Substitutions in a minibinder against UPF0102 protein CMO40_08860

The target was UPF0102 protein CMO40_08860.

Target sequence: MNDPARKKMVFRTLQLRFSPSLNRPCRTAGKNHLAIGALGEKIARVHLRAAGRRILSCNFRAPRGGEVDIVARDGKTLTFVEVKTRTSREFGRPLDAVNNRKKQLMQRGAQEWLRLLGTRDLPWRFDVAEVILLEGEKPSIHIVEDVVC

Starting binder sequence: GVEIIANPNYDKNPEFRRVGETIKEQSLRLFNLGSDPDIKDPVLNLEYQDGTGLFSVVITVILKDGSERSSTIKSKDAEEFIRKTRDAVFDLL

A model of the two together, with the target as the first chain:
Amino acid sequence: MNDPARKKMVFRTLQLRFSPSLNRPCRTAGKNHLAIGALGEKIARVHLRAAGRRILSCNFRAPRGGEVDIVARDGKTLTFVEVKTRTSREFGRPLDAVNNRKKQLMQRGAQEWLRLLGTRDLPWRFDVAEVILLEGEKPSIHIVEDVVC
Amino acid sequence: GVEIIANPNYDKNPEFRRVGETIKEQSLRLFNLGSDPDIKDPVLNLEYQDGTGLFSVVITVILKDGSERSSTIKSKDAEEFIRKTRDAVFDLL
């Protein structure tokens, strides 16, 4: 893809070598979608901590609507992180193609989290954590920083 | 939760009481938005200096493994103190 706007996205791939119990070949057969999603979120939390972030909130659902999977501090910046857990690799679908309804939920959730915190002057951004759980392979995670919402 | 440990003159000075209540309330709001499931509840210690207009707080967060994170904020200006204390709580959590 030759879109210049996509050059602003930071795309990182890290392995979970720092967490041996989670850095093993996946067994996803027979697990329901809720269990797979919970594992992906746990992997994302472990990875974000290892990258130096601190988790402030998990699975936030705002009273006035909106949702955020993880709120984590990266230095002095708040990061609102969407976790996408996949059990297959799909060709031709870029990570930044999140549908507009999901983008609106994330925006509202971030604004509501900041409103409830009661401050106006903290820097913040949106990130996506793509967790890939392929049968028989070690988990992998890709962080896309500063996603436009 | 958030726990305040204040010096004996805290409740006798209306400005110190207002500031103490403000930093307690802002710290509780951050905690009530959720927390890392692997971290124990923070302990916030408020220590005020008498008679000088100096605000001072020691902030302590106790982690799941029993270890501590700590920061000290001092300022003569109430609004600066409140902002710096919020930032310090945020940095420690």
């Amino acid at each position: 893809m030759n879109d210049p706007a996509r050059k602003k996205m930071v795309f990182r791939t890290l392995q979970l070598r720092f967490s041996p119990s989670l850095n093993r070949p996946c067994r996803t057969a027979g697990k329901n979608h809720l269990a797979i999603g919970a594992l992906g979120e746990k992997i994302a939390r472990v990875h974000l901590r290892a990258a130096g972030r601190r988790i402030l909130s998990c699975n936030f659902r705002a009273p006035r609507g909106g949702e955020v999977d993880i709120v984590a501090r990266d230095g002095k910046t708040l990061t609102f992180v969407e976790v996408k857990t996949r059990t297959s690799r799909e060709f031709g679908r870029p990570l930044d193609a999140v549908n507009n309804r999901k983008k609106q939920l994330m925006q509202r959730g971030a604004q509501e989290w900041l409103r409830l915190l009661g401050t106006r002057d903290l820097p913040w951004r949106f990130d996506v954590a793509e967790v890939i759980l392929l049968e028989g392979e070690k988990p992998s995670i890709h962080i896309v920083e500063d996603v436009v919402c | 939760g958030v726990e305040i440990i204040a010096n004996p003159n805290y409740d006798k000075n209306p400005e110190f009481r207002r500031v103490g209540e403000t930093i307690k309330e802002q710290s509780l709001r951050l905690f009530n938005l959720g927390s890392d499931p692997d971290i124990k509840d923070p302990v916030l210690n408020l220590e005020y200096q008498d008679g000088t207009g100096l605000f001072s707080v020691v902030i302590t967060v106790i982690l799941k493994d029993g270890s501590e994170r700590s920061s000290t904020i001092k300022s003569k200006d109430a609004e600066e103190f409140i902002r710096k204390t919020r930032d310090a709580v945020f940095d420690l959590l």

All structures and binding outcomes here were predicted by computer, not measured.

1. The first mutant combined p.Arg29Gln in the binder's second helix with p.Leu92Tyr in its third, and it underperformed the starting design in silico. Neither design could be placed reliably on the target, so no contact explained the difference. The starting design remained the running best.

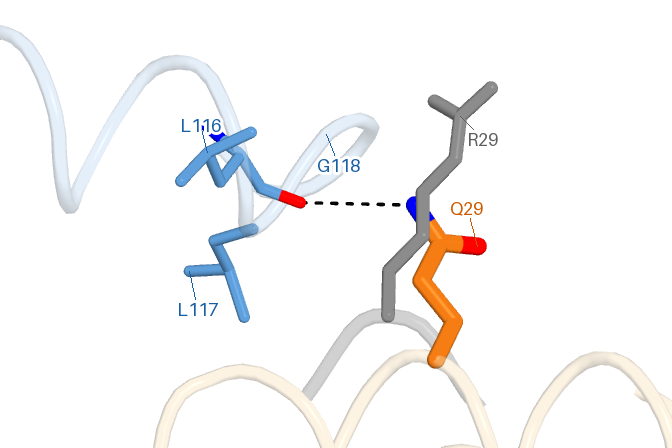
Close-up of p.Arg29Gln near target Leu116, Leu117 and Gly118, with the old side chain gray, the new one orange and the target's residues blue. In every panel, a dashed line is a polar contact in that particular model; only those that persist from model to model count as bonds in the text.

2. The loop substitutions p.Pro37Gln and p.Asp38Tyr were together predicted to weaken binding. They removed a rigid proline and a negative charge from the binder, but with the binding mode still uncertain, the result had no clear structural cause. Neither was kept.

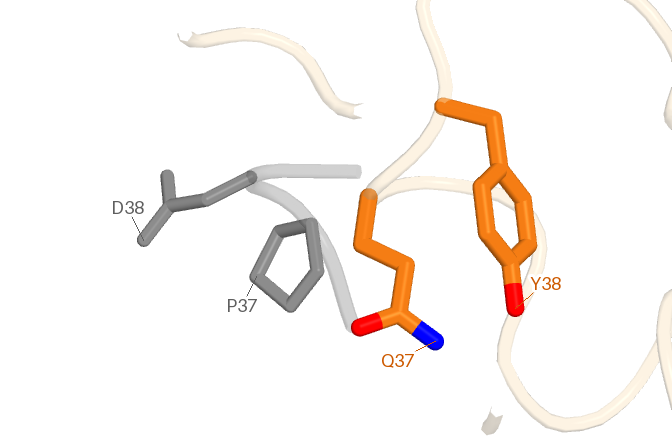
The substitutions p.Pro37Gln and p.Asp38Tyr, with the old binder overlaid on the new pose and no target residue near enough to draw.

3. With p.Gly34Leu, in the loop just after the second helix, the binder outperformed the starting design in silico by a wide margin. A well-defined pose appeared, in which the new leucine rested against Leu56 on a target strand. Glycine is flexible and has no side chain to bury, so leucine probably supplied a hydrophobic anchor and may also have steadied the loop. This mutant became the running best.

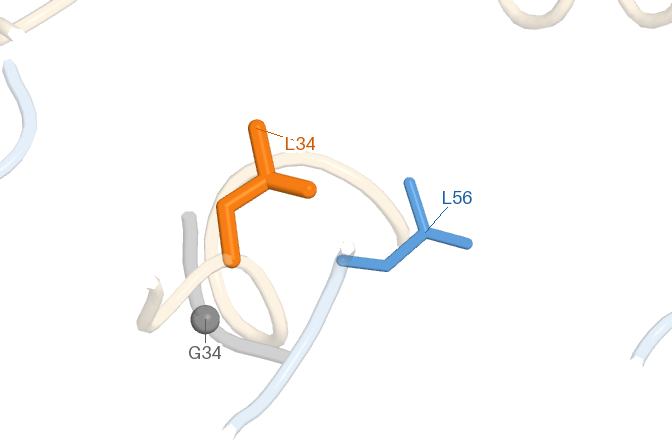
The p.Gly34Leu site beside target Leu56, with the old binder overlaid on the new pose.

4. In the second helix, p.Phe31Ile was predicted to weaken binding relative to the running best. Neither side chain touched the target consistently, so the effect was probably indirect. The pose moved: binder Asp36 gained a salt bridge to target Arg45, while binder Phe90 lost its backbone hydrogen bond to target Arg73. Phenylalanine was retained.

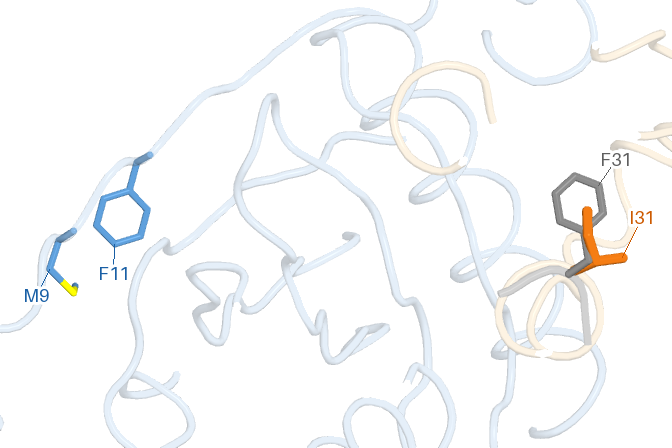
The p.Phe31Ile site with target Met9 and Phe11.

5. A mutant carrying p.Asp36His and p.Asp38Lys in the loop underperformed severely in silico. In the running best, binder Asp36 had formed a salt bridge with target Arg49 and lain against target Ile55, while binder Asp38 had paired with target Arg45 and Arg49. The mutant had no dependable pose and was dropped. Removing both acids and putting a positive lysine beside these arginines probably turned attraction into repulsion.

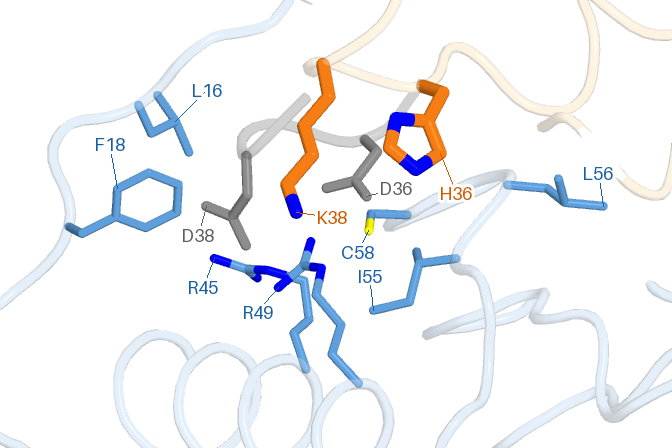
The substitutions p.Asp36His and p.Asp38Lys, overlaid on the earlier pose near target Arg45, Arg49 and Ile55.

6. Pairing p.Gly1Met at the N terminus with p.Ser35Gly in the loop was predicted to weaken binding greatly. Binder position 1 made no lasting contact in either form. Binder Ser35 had made backbone-to-backbone hydrogen bonds with target Leu56 and Cys58, whereas glycine kept only the bond to Leu56. As the pose shifted, binder Pro37 and Asp38 also lost contacts with target Arg45. Glycine may have loosened the loop, although it was not tested alone. The running best stood.

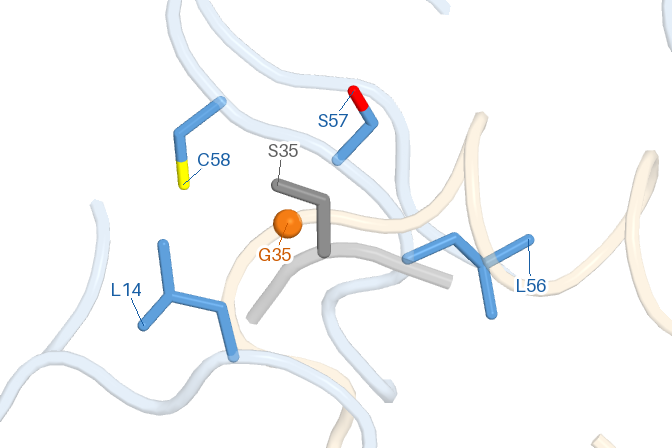
The p.Ser35Gly site alongside target Leu56, Ser57 and Cys58.

7. The loop mutant with p.Asp36Val and p.Asp38Glu underperformed in silico. Binder Val36 lay against target Ile55, Leu56 and Ser57 but could not form the aspartate's salt bridge to target Arg49. Binder Glu38 still paired with that arginine but no longer with target Arg45, and binder Ser35 and Pro37 lost their hold on target Cys58. Extra hydrophobic contact and a longer acid apparently did not make up for the aspartates, which stayed.

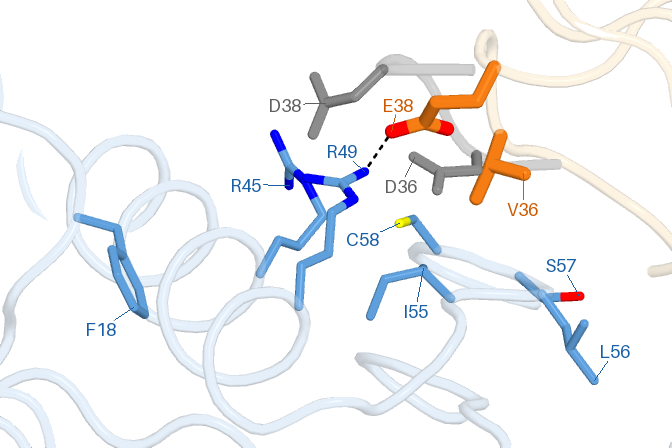
The substitutions p.Asp36Val and p.Asp38Glu with target Arg45, Arg49 and Ile55 through Cys58.

8. Together, p.Ile39Tyr in the loop and p.Leu63Phe in the second strand were predicted to strengthen binding greatly. Binder Tyr39 leaned on target Arg49, where isoleucine had made no stable contact, and aromatic rings generally suit arginine's flat charged group. Binder position 63 had no consistent partner before or after. In the adjusted pose, binder Arg29 hydrogen-bonded to the backbone of target Leu116, binder Asp91 paired with target Lys76, and binder Leu93 met target Leu56. Neither substitution could be credited alone, and both entered the running best.

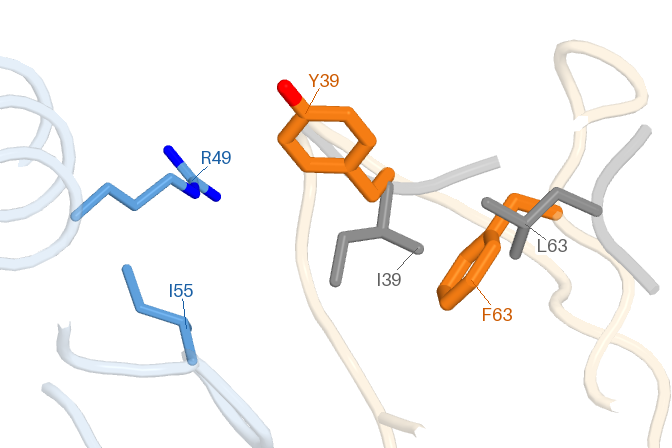
The substitutions p.Ile39Tyr and p.Leu63Phe with target Arg49 and Ile55.

9. The substitution p.Leu33Ile, at the end of the second helix, underperformed by a large margin in silico. Both isomers touched target Trp113, Leu116 and Leu117 and made a backbone hydrogen bond to target Ser57, so their own contacts did not explain the drop. Elsewhere, binder Arg29 let go of target Leu116 and Leu117, and binder Asp91 lost target Lys76. Isoleucine branches close to the backbone and may have disturbed the helix end. It was not carried forward.

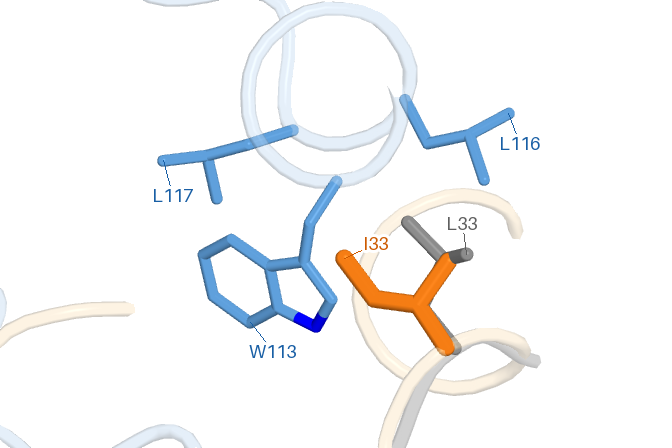
The p.Leu33Ile site against target Trp113, Leu116 and Leu117, with the old binder overlaid on the new pose.

10. For the helix substitutions p.Arg29Glu and p.Leu92Asn, the prediction was much weaker binding. Binder Arg29 had bonded to the backbone of target Leu116 and rested on target Leu117, but glutamate held neither. Binder Asn92 only grazed target Arg73, where leucine had had no regular partner. An acid may be poorly suited to the backbone carbonyls at the end of a target helix, though the change at binder position 92 could also have mattered. Both were discarded.

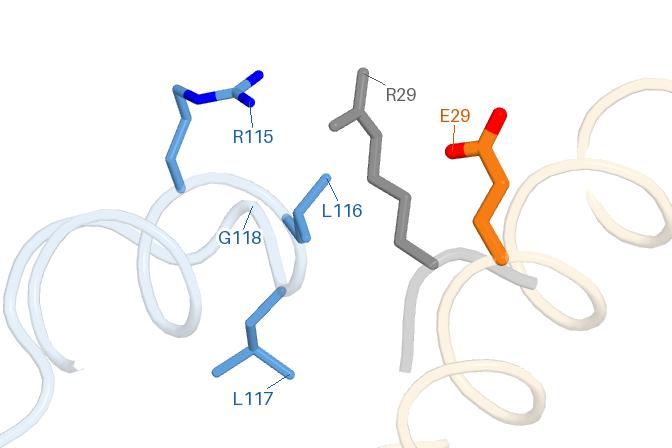
The p.Arg29Glu site near target Arg115 through Gly118.

11. A mutant with p.Leu33Tyr in the second helix and p.Lys64Phe in a loop outperformed the running best in silico. Binder Tyr33 kept the backbone bond to target Ser57 and the contacts with target Trp113 and Leu116. It gave up target Leu117 but reached target Phe60, Pro63 and Glu112, hydrogen-bonding to the glutamate. Binder position 64 engaged the target steadily in neither form. The larger ring with its polar tip thus offered a plausible explanation, though it was not isolated. Both substitutions were carried forward.

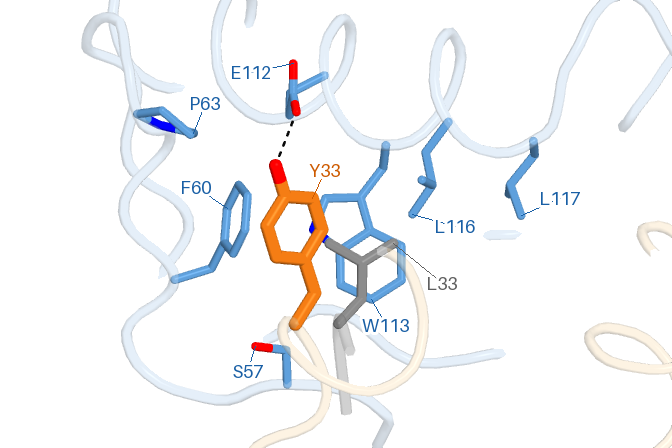
The p.Leu33Tyr site among target Phe60, Pro63, Glu112, Trp113 and Leu116.

12. Introducing p.Phe63Tyr in the second strand and p.Asp87Gly in the third helix left predicted binding about the same. Binder Phe63 by now lay against target Arg54, and tyrosine preserved this while adding a hydrogen bond to the backbone of target Ile55. Binder Gly87 kept a backbone bond to target Arg120 but lost the aspartate's salt bridge and packing there. The gain and loss may have cancelled, or both may have been minor. The running best was unchanged.

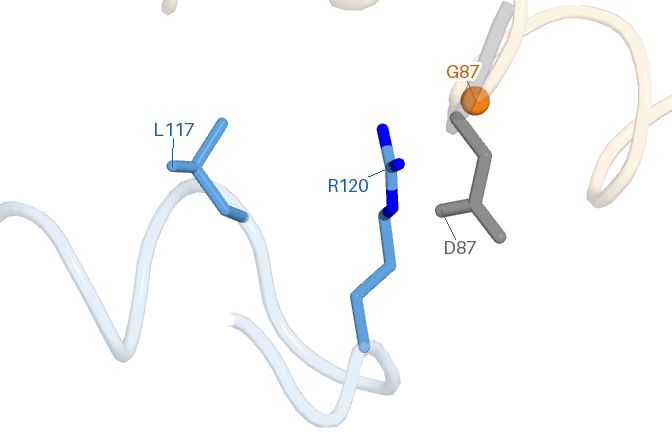
The p.Asp87Gly site with target Leu117 and Arg120.

13. The combination of p.Asp38Gln in the loop and p.Leu93Glu at the C terminus was predicted to weaken binding sharply. Binder Asp38 had formed salt bridges with target Lys42, Arg45 and Arg49, and binder Leu93 had touched target Leu56 while its backbone bonded to target Arg54. The mutant could not be positioned with confidence and was set aside. Losing the charge at a basic patch, adding one beside a hydrophobic residue, or both could have been responsible.

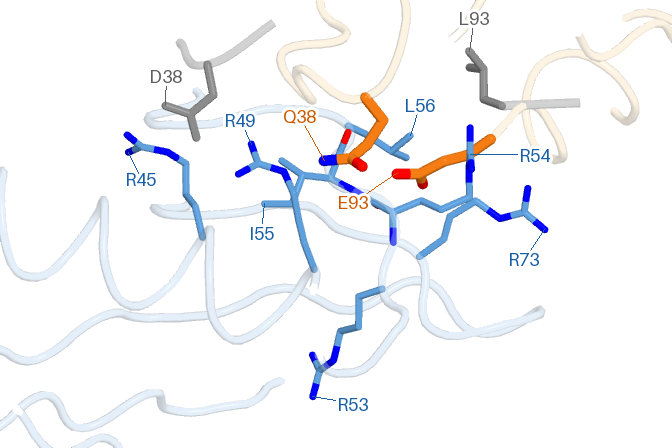
The substitutions p.Asp38Gln and p.Leu93Glu, overlaid on the earlier pose near target Arg45, Arg49, Arg54 and Leu56.

14. With p.Leu34Ala and p.Pro37His in its loop, the binder underperformed heavily in silico. Alanine still reached target Leu56, but histidine lost the proline's contacts with target Arg45 and Cys58. The backbone bond from binder Ser35 to target Cys58 also disappeared, as did the salt bridge from binder Asp38 to target Arg45. Proline may have held its neighbours in position, and the small alanine may have buried less surface. Neither substitution was adopted.

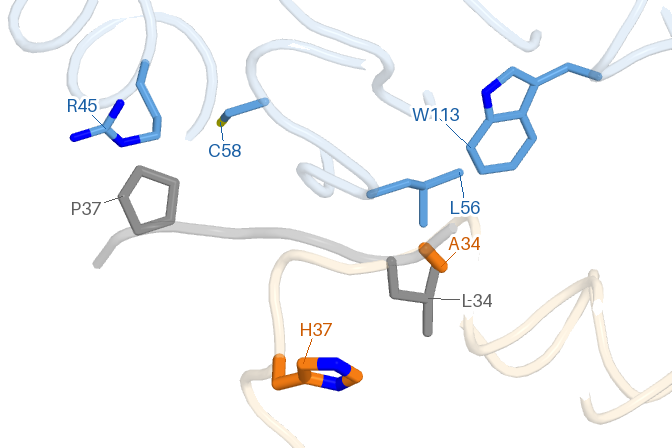
The substitutions p.Leu34Ala and p.Pro37His with target Arg45, Leu56, Cys58 and Trp113.

15. The mutant joining p.Ser35Met in the loop to p.Arg69Asp in the third strand was predicted to bind far more weakly. Binder Ser35 had paired with the backbone of target Leu56 and Cys58, and binder Arg69 had lain against target Arg54 despite their like charges. Reversing that charge might have seemed helpful, yet no credible pose remained, which left the role of each substitution unresolved. The running best was retained.

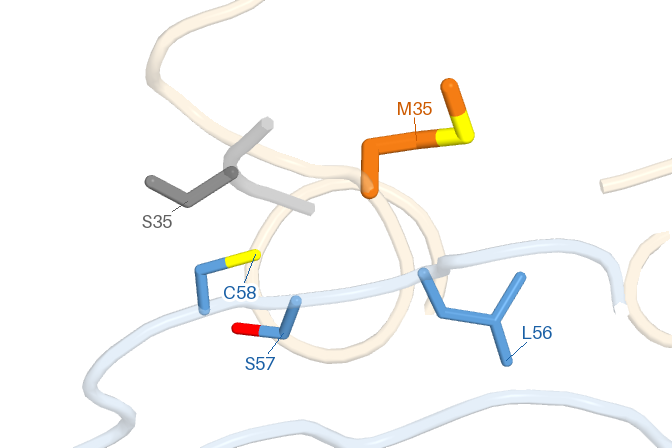
The p.Ser35Met site, overlaid on the earlier pose beside target Leu56, Ser57 and Cys58.

16. On its own, p.Arg29Lys in the second helix performed about level with the running best in silico. At this stage binder Arg29 only brushed target Leu116, and lysine settled against the same residue. Either long, positive side chain seemed acceptable here, and arginine stayed.

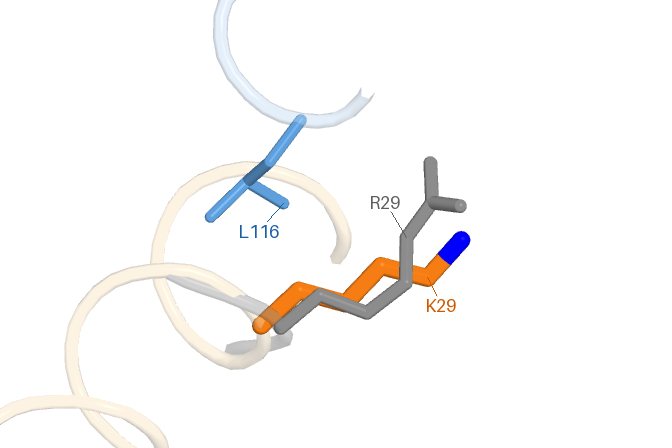
The p.Arg29Lys site next to target Leu116.

17. The reversion p.Tyr33Leu, made alongside p.Ser35Leu in the loop, was predicted to weaken binding substantially. Binder Leu33 still touched target Trp113 and Leu116 but lost target Phe60, Pro63 and Glu112, and the pose shifted. Binder Leu35 preserved the backbone bonds to target Leu56 and Cys58. This pattern fitted a preference for tyrosine at binder position 33, although extra bulk at position 35 could have added to the cost. The mutant was not kept.

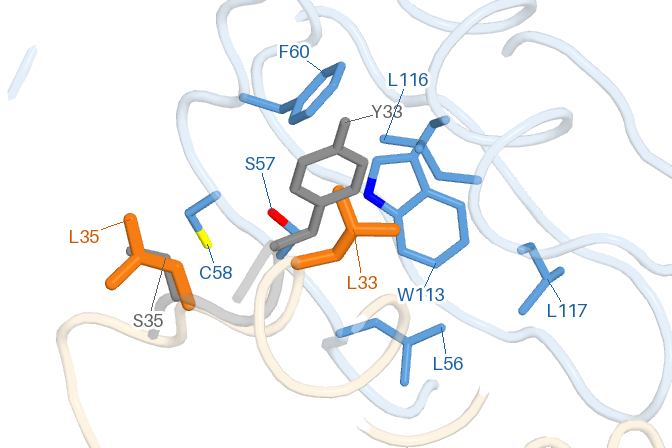
The substitutions p.Tyr33Leu and p.Ser35Leu with target Leu56, Cys58, Phe60, Trp113 and Leu116.

18. A mutant bearing p.Leu34Ile in the loop and p.Leu93Met at the C terminus underperformed in silico. Binder Ile34 still met target Leu56, whereas binder Met93 lost that contact and kept only its backbone bond to target Arg54. The pose moved, bringing binder Val2 and Glu3 against the target's N-terminal segment without a net benefit. The leucines probably fitted around target Leu56 better, and both stayed.

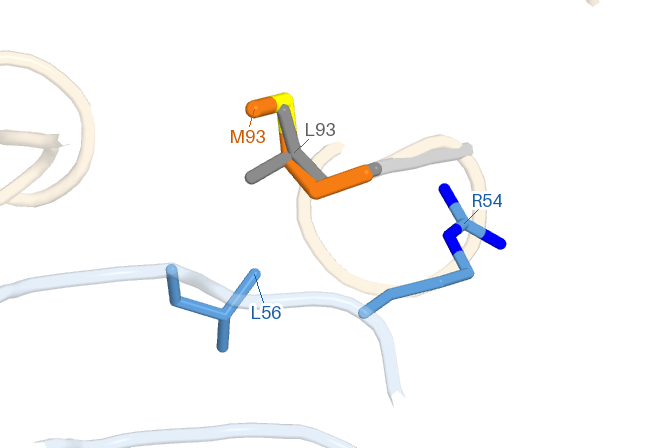
The p.Leu93Met site near target Arg54 and Leu56, with the old binder overlaid on the new pose.

The best design overall was mutant 11, which carried p.Leu33Tyr, p.Gly34Leu, p.Ile39Tyr, p.Leu63Phe and p.Lys64Phe. It far outperformed the starting design in silico, and its interface was predicted with confidence.

Final binder sequence: GVEIIANPNYDKNPEFRRVGETIKEQSLRLFNYLSDPDYKDPVLNLEYQDGTGLFSVVITVIFFDGSERSSTIKSKDAEEFIRKTRDAVFDLL

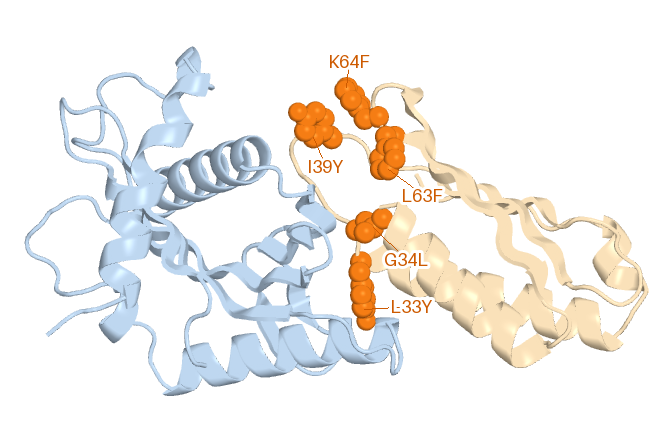
The whole final complex, with the target pale blue, the binder pale orange and the side chains that differ from the start as orange spheres.

The predictions favored an interface built around binder positions 33 to 39. At position 33 they favored tyrosine, whose ring reached target Phe60, Pro63, Trp113 and Leu116 and whose polar tip suited target Glu112. Leucine at binder position 34, against target Leu56, gave the only gain traceable to a single substitution. Binder Ser35 paired its backbone with the target strand, and binder Pro37 fitted against target Arg45 and Cys58. The target's basic patch of Lys42, Arg45 and Arg49 was best matched by aspartates at binder positions 36 and 38, with a tyrosine at 39 alongside.

The binder's third helix and C terminus completed the modelled interface with the same mix of acidic and hydrophobic groups. Binder Asp87 and Asp91 paired with target Arg120, binder Phe90 sat among target Leu56, Arg73, Leu117 and Leu122, and binder Leu93 also covered target Leu56. Lysine was tolerated at binder position 29, as was tyrosine at 63 together with glycine at 87.

The predictions disfavored isoleucine at binder positions 31 and 33, so even conservative hydrophobic swaps could be costly. With less certainty, because the substitutions came in pairs, they also disfavored replacing the binder's loop aspartates, Ser35 or Pro37, placing an acid at position 29, and exchanging the leucines at 34 and 93. Overall, they favored a binder that kept its acidic loop aligned on the target strand, surrounded target Leu56 with hydrophobic side chains and set an aromatic ring beside target Trp113.